# Mutating a minibinder against AmmeMemoRadiSam system protein A

A cysteine in a β-strand, flanked by a glycine and an isoleucine, marks this site on the bacterial AmmeMemoRadiSam system protein A. The binder is a 64-residue miniprotein, and each design mutates the best sequence so far, called the parent. All structures and effects on binding described here are computed by a prediction model, and none is measured at the bench.

Target sequence: MPDFHLFLNDDEKKYLKELVTKSIADQFDGRDELPEAPKSEVLKRTLGAFVTLKIDGHLRGCIGNVQGTGQLFTTIWEMARAAAFHDPRFPALTREELDKVEVEISILGPIQECHSPHQIQVGVHGLIVSRGNKSGLLLPQVATENGWNSETFLAQTCAKAGLAADAWNKVGSTLFWFEAVVF

Starting binder: EELDIKNAVLIIYPQDDGSDTDYLLKKENGLLKYYKSDGETGEIEAEDKTFKTKDEFFKWIKEQ

Predicted complex (target, then binder):
């Protein structure tokens, strides 16, 4: 990744996690107003983001935008509700479940073609492999959670795309990477 | 038009074991066009379904 550096401090991370919980709680009470914009400049940038909800360590909902279209805090406010109430794999989250929810936020930097696969860092980069009508995306935490090195991460992203393990290195394939901050 | 994951405006993120299908929306001609990604093959196929808003998609997908 050439010159993109996404950094959030602890207060910004806490703000966003609290925003997820507040967005969900407000929907139970029929409150749909966006919060006032925070003072933080990074929270007002246009970035893609995913909100992941887990209960007892198990996935309970995960929805996000790969491409940012508005300010980051508004995207996270919206994706919180999408993950809680609109993930078709799960019934709508209940008020009682909200007390048990563990929030994980993934913030995506720009997606760029990767010409330096040896510089891929597990836990820092997400990957996309595309070839023809086949494509696959893995977020950085997938590699970390499975204990993969970068070579395995590349192979698994190819497998996600339905491609041979070395397809990322073949003519006709395009490898993309992006940084993500996961917390 | 071709869909690439990098151009999707909404993804329902699947489980990490590759058994789930990704649900993708791409903005095309002012509408949201629905695509599915096969978790085993990685193929992305248009489902011949469009929506004016994300809320319309969420209503529809819950009923499937």
């Amino acid at each position: 990744m050439p010159d993109f550096h996404l950094f959030l401090n602890d207060d910004e991370k806490k703000y966003l996690k609290e925003l997820v919980t507040k967005s969900i709680a407000d929907q139970f009470d029929g409150r749909d107003e966006l919060p006032e914009a925070p003072k933080s400049e990074v929270l007002k940038r246009t970035l893609g983001a995913f909100v992941t909800l887990k209960i007892d360590g198990h996935l309970r909902g995960c929805i996000g935008n790969v491409q940012g279209t508005g300010q980051l805090f508004t995207t996270i406010w919206e994706m919180a509700r999408a993950a809680a109430f609109h993930d078709p794999r799960f019934p709508a989250l209940t008020r009682e479940e909200l007390d048990k929810v563990e929030v994980e936020i993934s913030i995506l930097g720009p997606i760029q073609e990767c010409h330096s696969p040896h510089q891929i860092q597990v836990g820092v980069h997400g990957l996309i492999v595309s070839r023809g009508n086949k494509s696959g995306l893995l977020l950085p935490q997938v590699a970390t959670e499975n204990g993969w090195n970068s070579e395995t991460f590349l192979a698994q992203t190819c497998a996600k795309a339905g491609l041979a393990a070395d397809a990322w290195n073949k003519v006709g394939s395009t490898l993309f990477w992006f940084e993500a901050v996961v917390f | 038009e071709e869909l690439d994951i990098k151009n999707a405006v909404l993804i329902i993120y699947p489980q990490d074991d590759g058994s789930d299908t990704d649900y993708l929306l791409k903005k095309e001609n002012g509408l949201l066009k629905y695509y599915k990604s096969d978790g085993e093959t990685g193929e992305i196929e248009a489902e011949d379904k469009t929506f004016k808003t994300k809320d319309e998609f969420f209503k529809w997908i819950k009923e499937q």

The model cannot place the starting binder on the target with any certainty.

## Design 1: I61F

I61F leaves predicted binding essentially unchanged. It puts a larger, aromatic side chain in the binder's helix, but neither version docks reliably, so there are no contacts to compare. The starting sequence remains the parent.

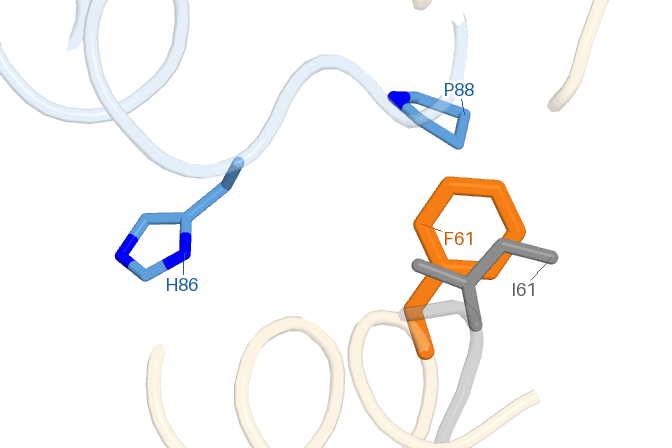
Binder mutation I61F near target H86 and P88, with the old side chain in gray, the new one in orange and target residues in blue. These views use one predicted model apiece and draw its polar contacts as dashes; a bond that most other predictions lack is treated as absent in the text.

## Design 2: G42R/K54A/F58A

G42R/K54A/F58A is predicted to be damaging and is dropped. It adds a long, charged side chain to the binder's fourth strand and trims two helix residues to alanine. Placement is uncertain before and after, and no single mutation can be blamed.

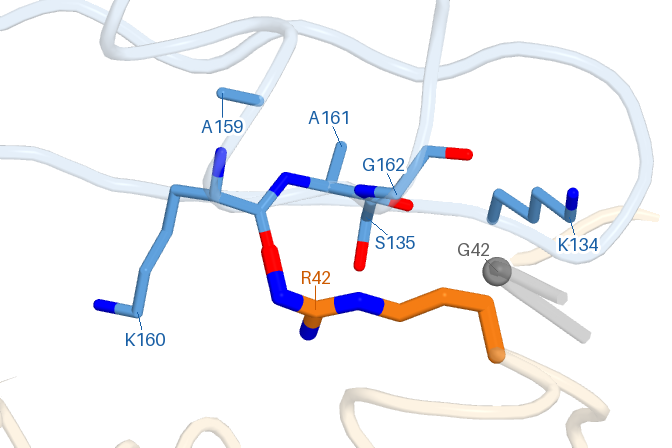
G42R near target K134, S135 and K160, with the old binder superposed on the new pose.

## Design 3: I12M/E43Q/F58I

With I12M/E43Q/F58I, predicted affinity falls. The binder's first strand loses a β-branched residue, its fourth strand a negative charge and its helix an aromatic ring. Without a dependable complex, contacts cannot explain the result, and the parent stays.

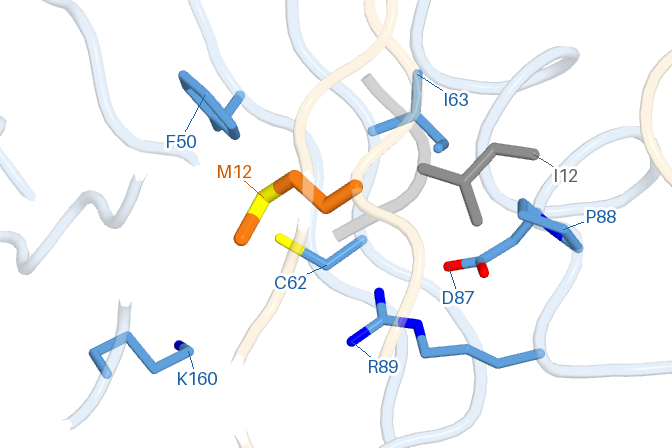
I12M with target C62, I63, P88 and R89.

## Design 4: I11F

I11F is predicted to be tolerated, with no clear gain. This position in the binder's first strand stays hydrophobic while growing bulkier, and the model still finds no convincing arrangement. The mutation is not kept.

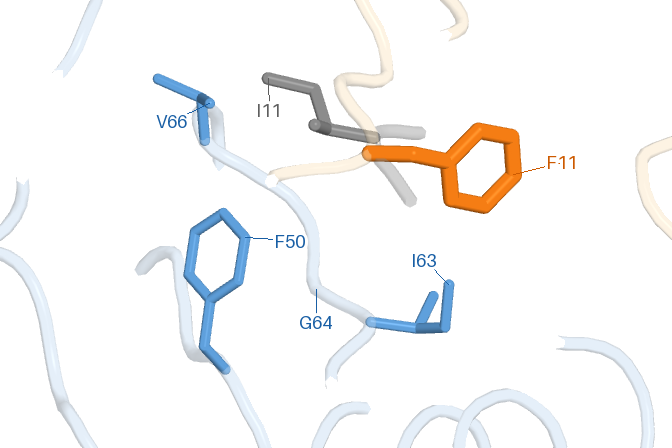
I11F beside target F50, I63, G64 and V66.

## Design 5: L3F

L3F makes the design more likely to bind, by the model, and becomes part of the parent. Binder F3 sits in the N-terminal loop and has no consistent contact with the target, so the benefit is presumably indirect.

The complex is now defined well enough to read. The binder's first strand pairs with the target strand running from C62 to Q67, its fourth strand meets target N133, and its helix lies against target H86 and P88.

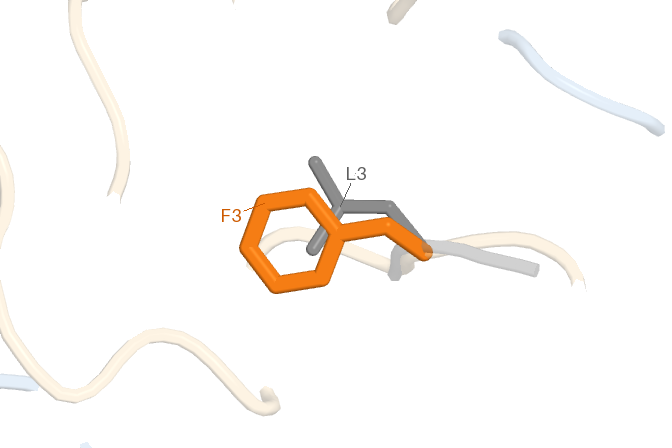
L3F on the binder, with no target residue near enough to draw.

## Design 6: L10S/I12R/P14E

The modelled interface deteriorates sharply with L10S/I12R/P14E, which is discarded. In the parent's first strand, L10 rests against target I63 and M79, and I12 against target I63 and P88. Binder P14, in the following loop, only grazes target L59, R89 and K160.

The mutant has no reliable placement. Putting serine and arginine on a nonpolar patch is a likely cause, although the three mutations are not tested separately.

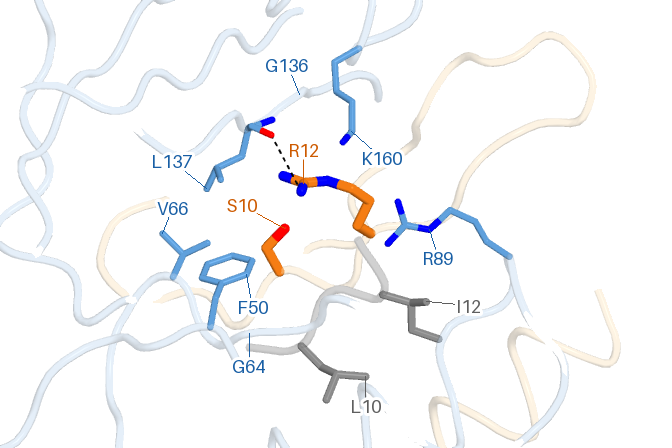
I12R and L10S with target F50, V66, R89 and L137.

## Design 7: G42I

G42I reduces predicted binding and is not carried forward. Binder G42, in the fourth strand, lightly brushes target N133 to S135 and K160 to G162. With isoleucine there, docking becomes uncertain, which suggests too little room for a branched side chain between these two stretches.

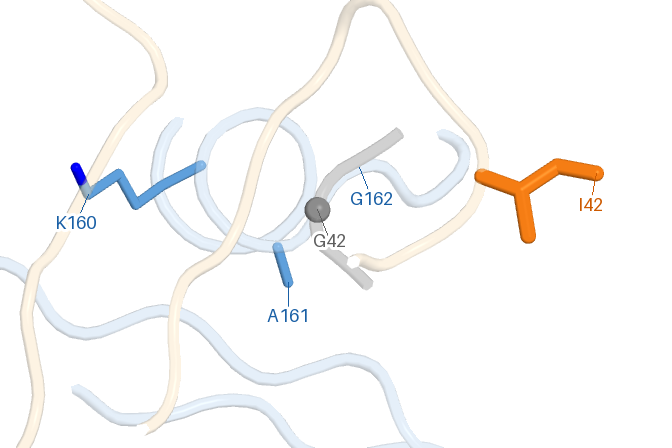
G42I near target K160, A161 and G162, with the variant superposed on the earlier design's pose.

## Design 8: Y13F/I44K/I61V

Y13F/I44K/I61V is less likely to bind, by the model, so the parent stands. Binder Y13, in the first strand, nestles among target F50, C62 and L137 to L139, and hydrogen bonds to the backbone of L137 and L139. Binder I44 pairs its backbone with target N133 and touches S135, while binder I61 leans on target P88.

The mutant no longer settles on the site. The missing hydroxyl, the new charge and the shorter helix side chain could each contribute.

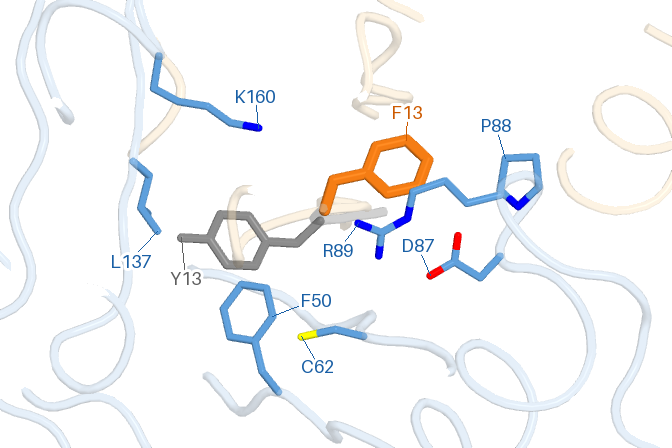
Y13F among target F50, C62, R89 and L137.

## Design 9: A8V

Predicted binding is about the same with A8V, and the parent is retained. Binder A8, in the first strand, forms backbone hydrogen bonds with target V66 and Q67, whereas valine only skims them. Contacts from binder I5 to target L137 and from binder K62 to target H86 also disappear, at no evident cost in this parent.

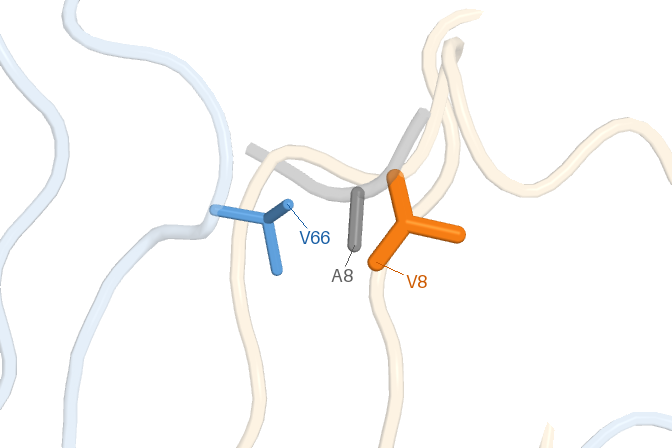
A8V next to target V66.

## Design 10: E2K/K6L/Y13F

Predicted affinity falls with E2K/K6L/Y13F, and none of the three is kept. In the parent's N-terminal loop, E2 touches target G132 and N133, and K6 lies along target I111 and F176. Binder Y13 again loses its hydrogen-bonding hydroxyl, and again the placement becomes unreliable. This casts suspicion on Y13F, but the two charge changes may matter too.

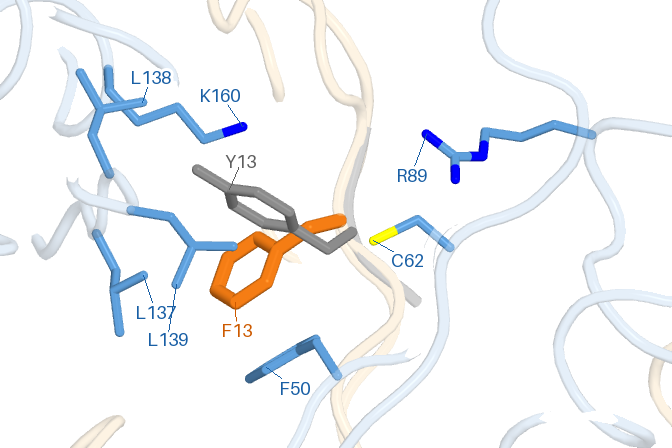
Y13F with target F50, C62 and L137 to L139.

## Design 11: A8S

A8S is predicted to be neutral and is not adopted. Serine preserves the backbone hydrogen bonds to target V66 and Q67, though binder I5 loses contact with target I128 and binder I11 with target V66. The pairing here runs through the main chain, and a small polar side chain seems to add nothing.

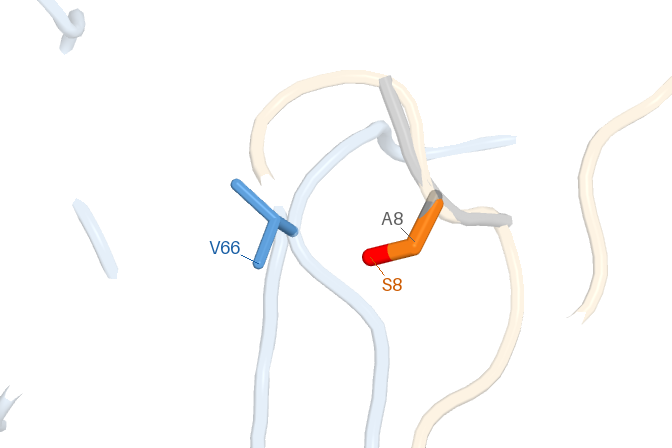
A8S next to target V66.

## Design 12: N7L

N7L reduces predicted binding, leaving the parent in place. Binder N7, just before the first strand, makes only glancing contact with target Q67, yet the leucine variant cannot be docked with confidence. So slight a contact explains little. Asparagine may suit the local loop shape better, as it often does in turns.

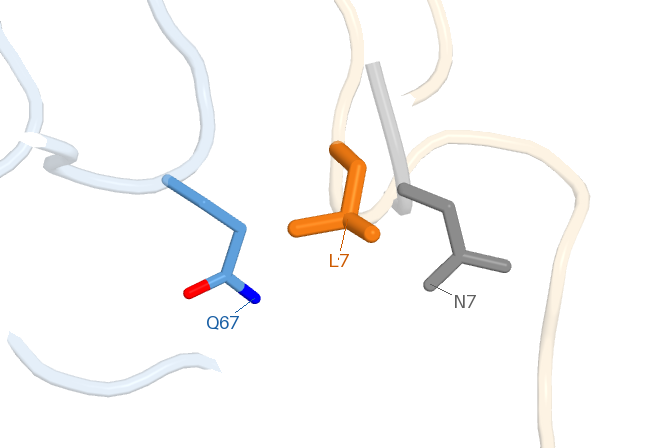
N7L beside target Q67.

## Design 13: Q15Y

With Q15Y the modelled interface improves greatly, and the parent becomes L3F/Q15Y. Binder Q15, in the loop after the first strand, hydrogen bonds to target T52 and E104. Tyrosine keeps a bond to E104, adds one to E145, and fits against target T52, K54, L59, C62 and Q141.

The ring probably fills space that glutamine leaves empty while still offering a polar tip to the acidic residues. That appears to outweigh the lost contact between binder I11 and target V66.

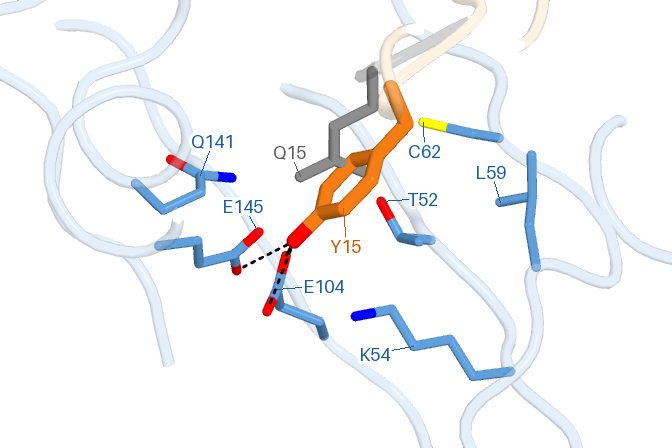
Q15Y among target T52, K54, E104, Q141 and E145.

## Design 14: Y13F

Y13F alone is predicted to be severely damaging and is rejected. In the parent, Y13 contacts target F50, C62, L137 and L139. Its backbone hydrogen bonds to target C62 and R89, and its hydroxyl to the backbone of target L137. Phenylalanine is left touching only R89.

The binder's N-terminal loop also changes: D4 loses its bond to target S130, and I5 trades target S135 and L137 for G136. Since only a hydroxyl is removed, that group probably holds the ring in place and helps seat the neighbouring chain.

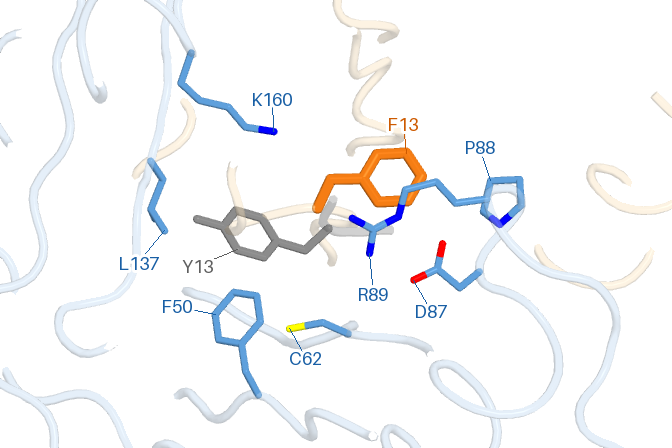
Y13F with target F50, C62, P88, R89 and L137.

## Design 15: A8V

On the L3F/Q15Y parent, A8V makes predicted affinity fall steeply, so alanine stays. Binder A8 pairs with the backbone of target V66 and Q67, while the valine variant has no trustworthy placement.

The same mutation is tolerated in design 9, before Q15Y. Perhaps a strand held by Y15 at one end has less freedom to accommodate bulk at the other, but the contacts do not establish this.

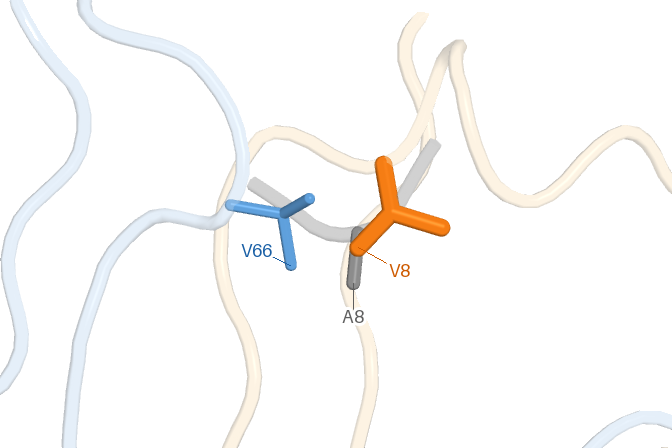
A8V alongside target V66.

## Design 16: L25E/D38N/A46D

Predicted binding is much improved by L25E/D38N/A46D, and all three join the parent. They lie in the binder's second, third and fourth strands, respectively, and none makes lasting contact with the target before or after.

New hydrogen bonds appear elsewhere: binder Y15 to target K54, binder D16 to target N146, and binder G42 to target S135 through their backbones. Binder D4 lets go of target S130, and binder I5 of target S135. The mutations may adjust how the sheet sits, but their individual shares are unknown.

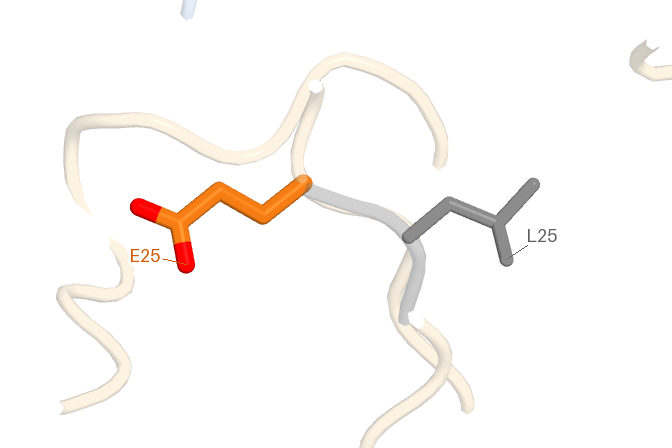
L25E with the old binder superposed on the new pose and no target residue close enough to show.

## Design 17: F58Q

The modelled interface deteriorates with F58Q, which is set aside. From the binder's helix, F58 covers target A82 and H86, whereas glutamine reaches only H86. Binder K62 gains a hydrogen bond to the backbone of target D87, but binder L10 parts from target M79 and binder G42 loses its bond to target S135. A broad nonpolar ring seems the better match for this target helix.

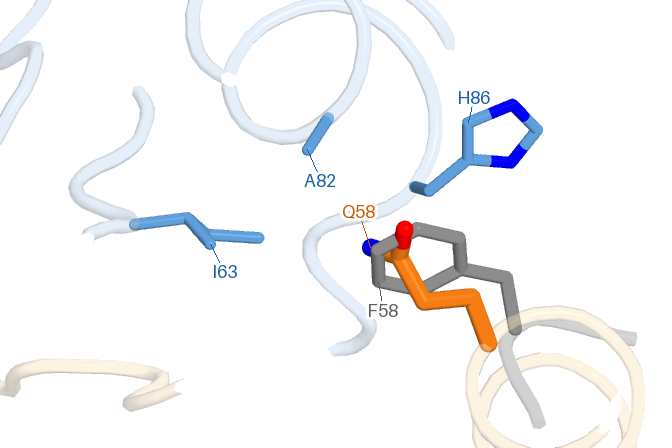
F58Q near target I63, A82 and H86.

## Design 18: K54I

K54I leaves the design less likely to bind, by the model, and lysine is retained. Binder K54, in the helix, forms a salt bridge with target E78, while isoleucine finds no stable partner.

Binder K6 and V9 gain backbone hydrogen bonds to target Q67 and N65, respectively. However, binder A8 loses its pairing with target V66 and Q67, and binder Y15 its bond to the target's own K54. The salt bridge may therefore help align the first strand as well as the helix.

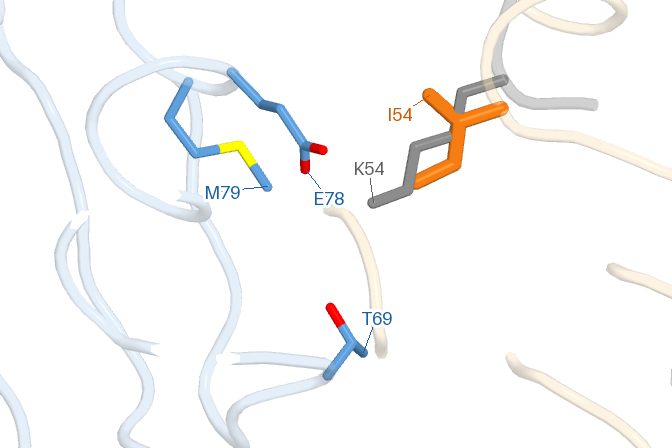
Binder K54I with target T69, E78 and M79.

## L3F/Q15Y/L25E/D38N/A46D

The best design overall is design 16, which carries L3F/Q15Y/L25E/D38N/A46D. Its predicted binding is greatly improved over the start, and its interface is modelled with confidence.

Final binder: EEFDIKNAVLIIYPYDDGSDTDYLEKKENGLLKYYKSNGETGEIEDEDKTFKTKDEFFKWIKEQ

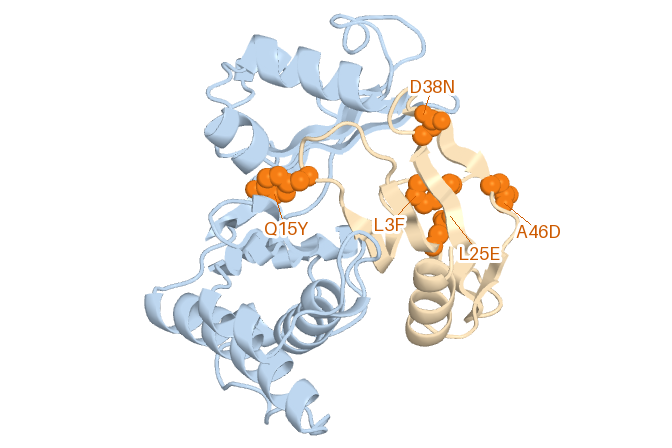
The final complex, with the target in pale blue, the binder in pale orange and side chains that differ from the start as orange spheres.

## What the predictions favor

The predictions favor a binder that pairs backbones with the target in two places. Binder A8, I11 and Y13 bond along the target strand from Q67 to C62, and binder G42 and I44 bond to target S135 and N133. Nonpolar side chains at binder positions 10 and 12 cover target I63, M79 and P88.

Two binder tyrosines have the strongest support from single mutations. Y13 sets its ring against target F50 and C62 and its hydroxyl against the backbone of L137 and L139. Y15 combines ring contacts with hydrogen bonds to target K54, E104 and E145. In the binder's helix, the model prefers a positive charge at 54, facing target E78, and an aromatic ring at 58, over target A82 and H86.

The changes to avoid in the binder are removing the Y13 hydroxyl, adding branched bulk at 8 or 42, replacing N7 with leucine, losing the charge at 54 or the ring at 58, and probably making 10 and 12 polar. F3 and the E25/N38/D46 combination are worth keeping, since predicted binding improves with them even though they make no sustained contact with the target.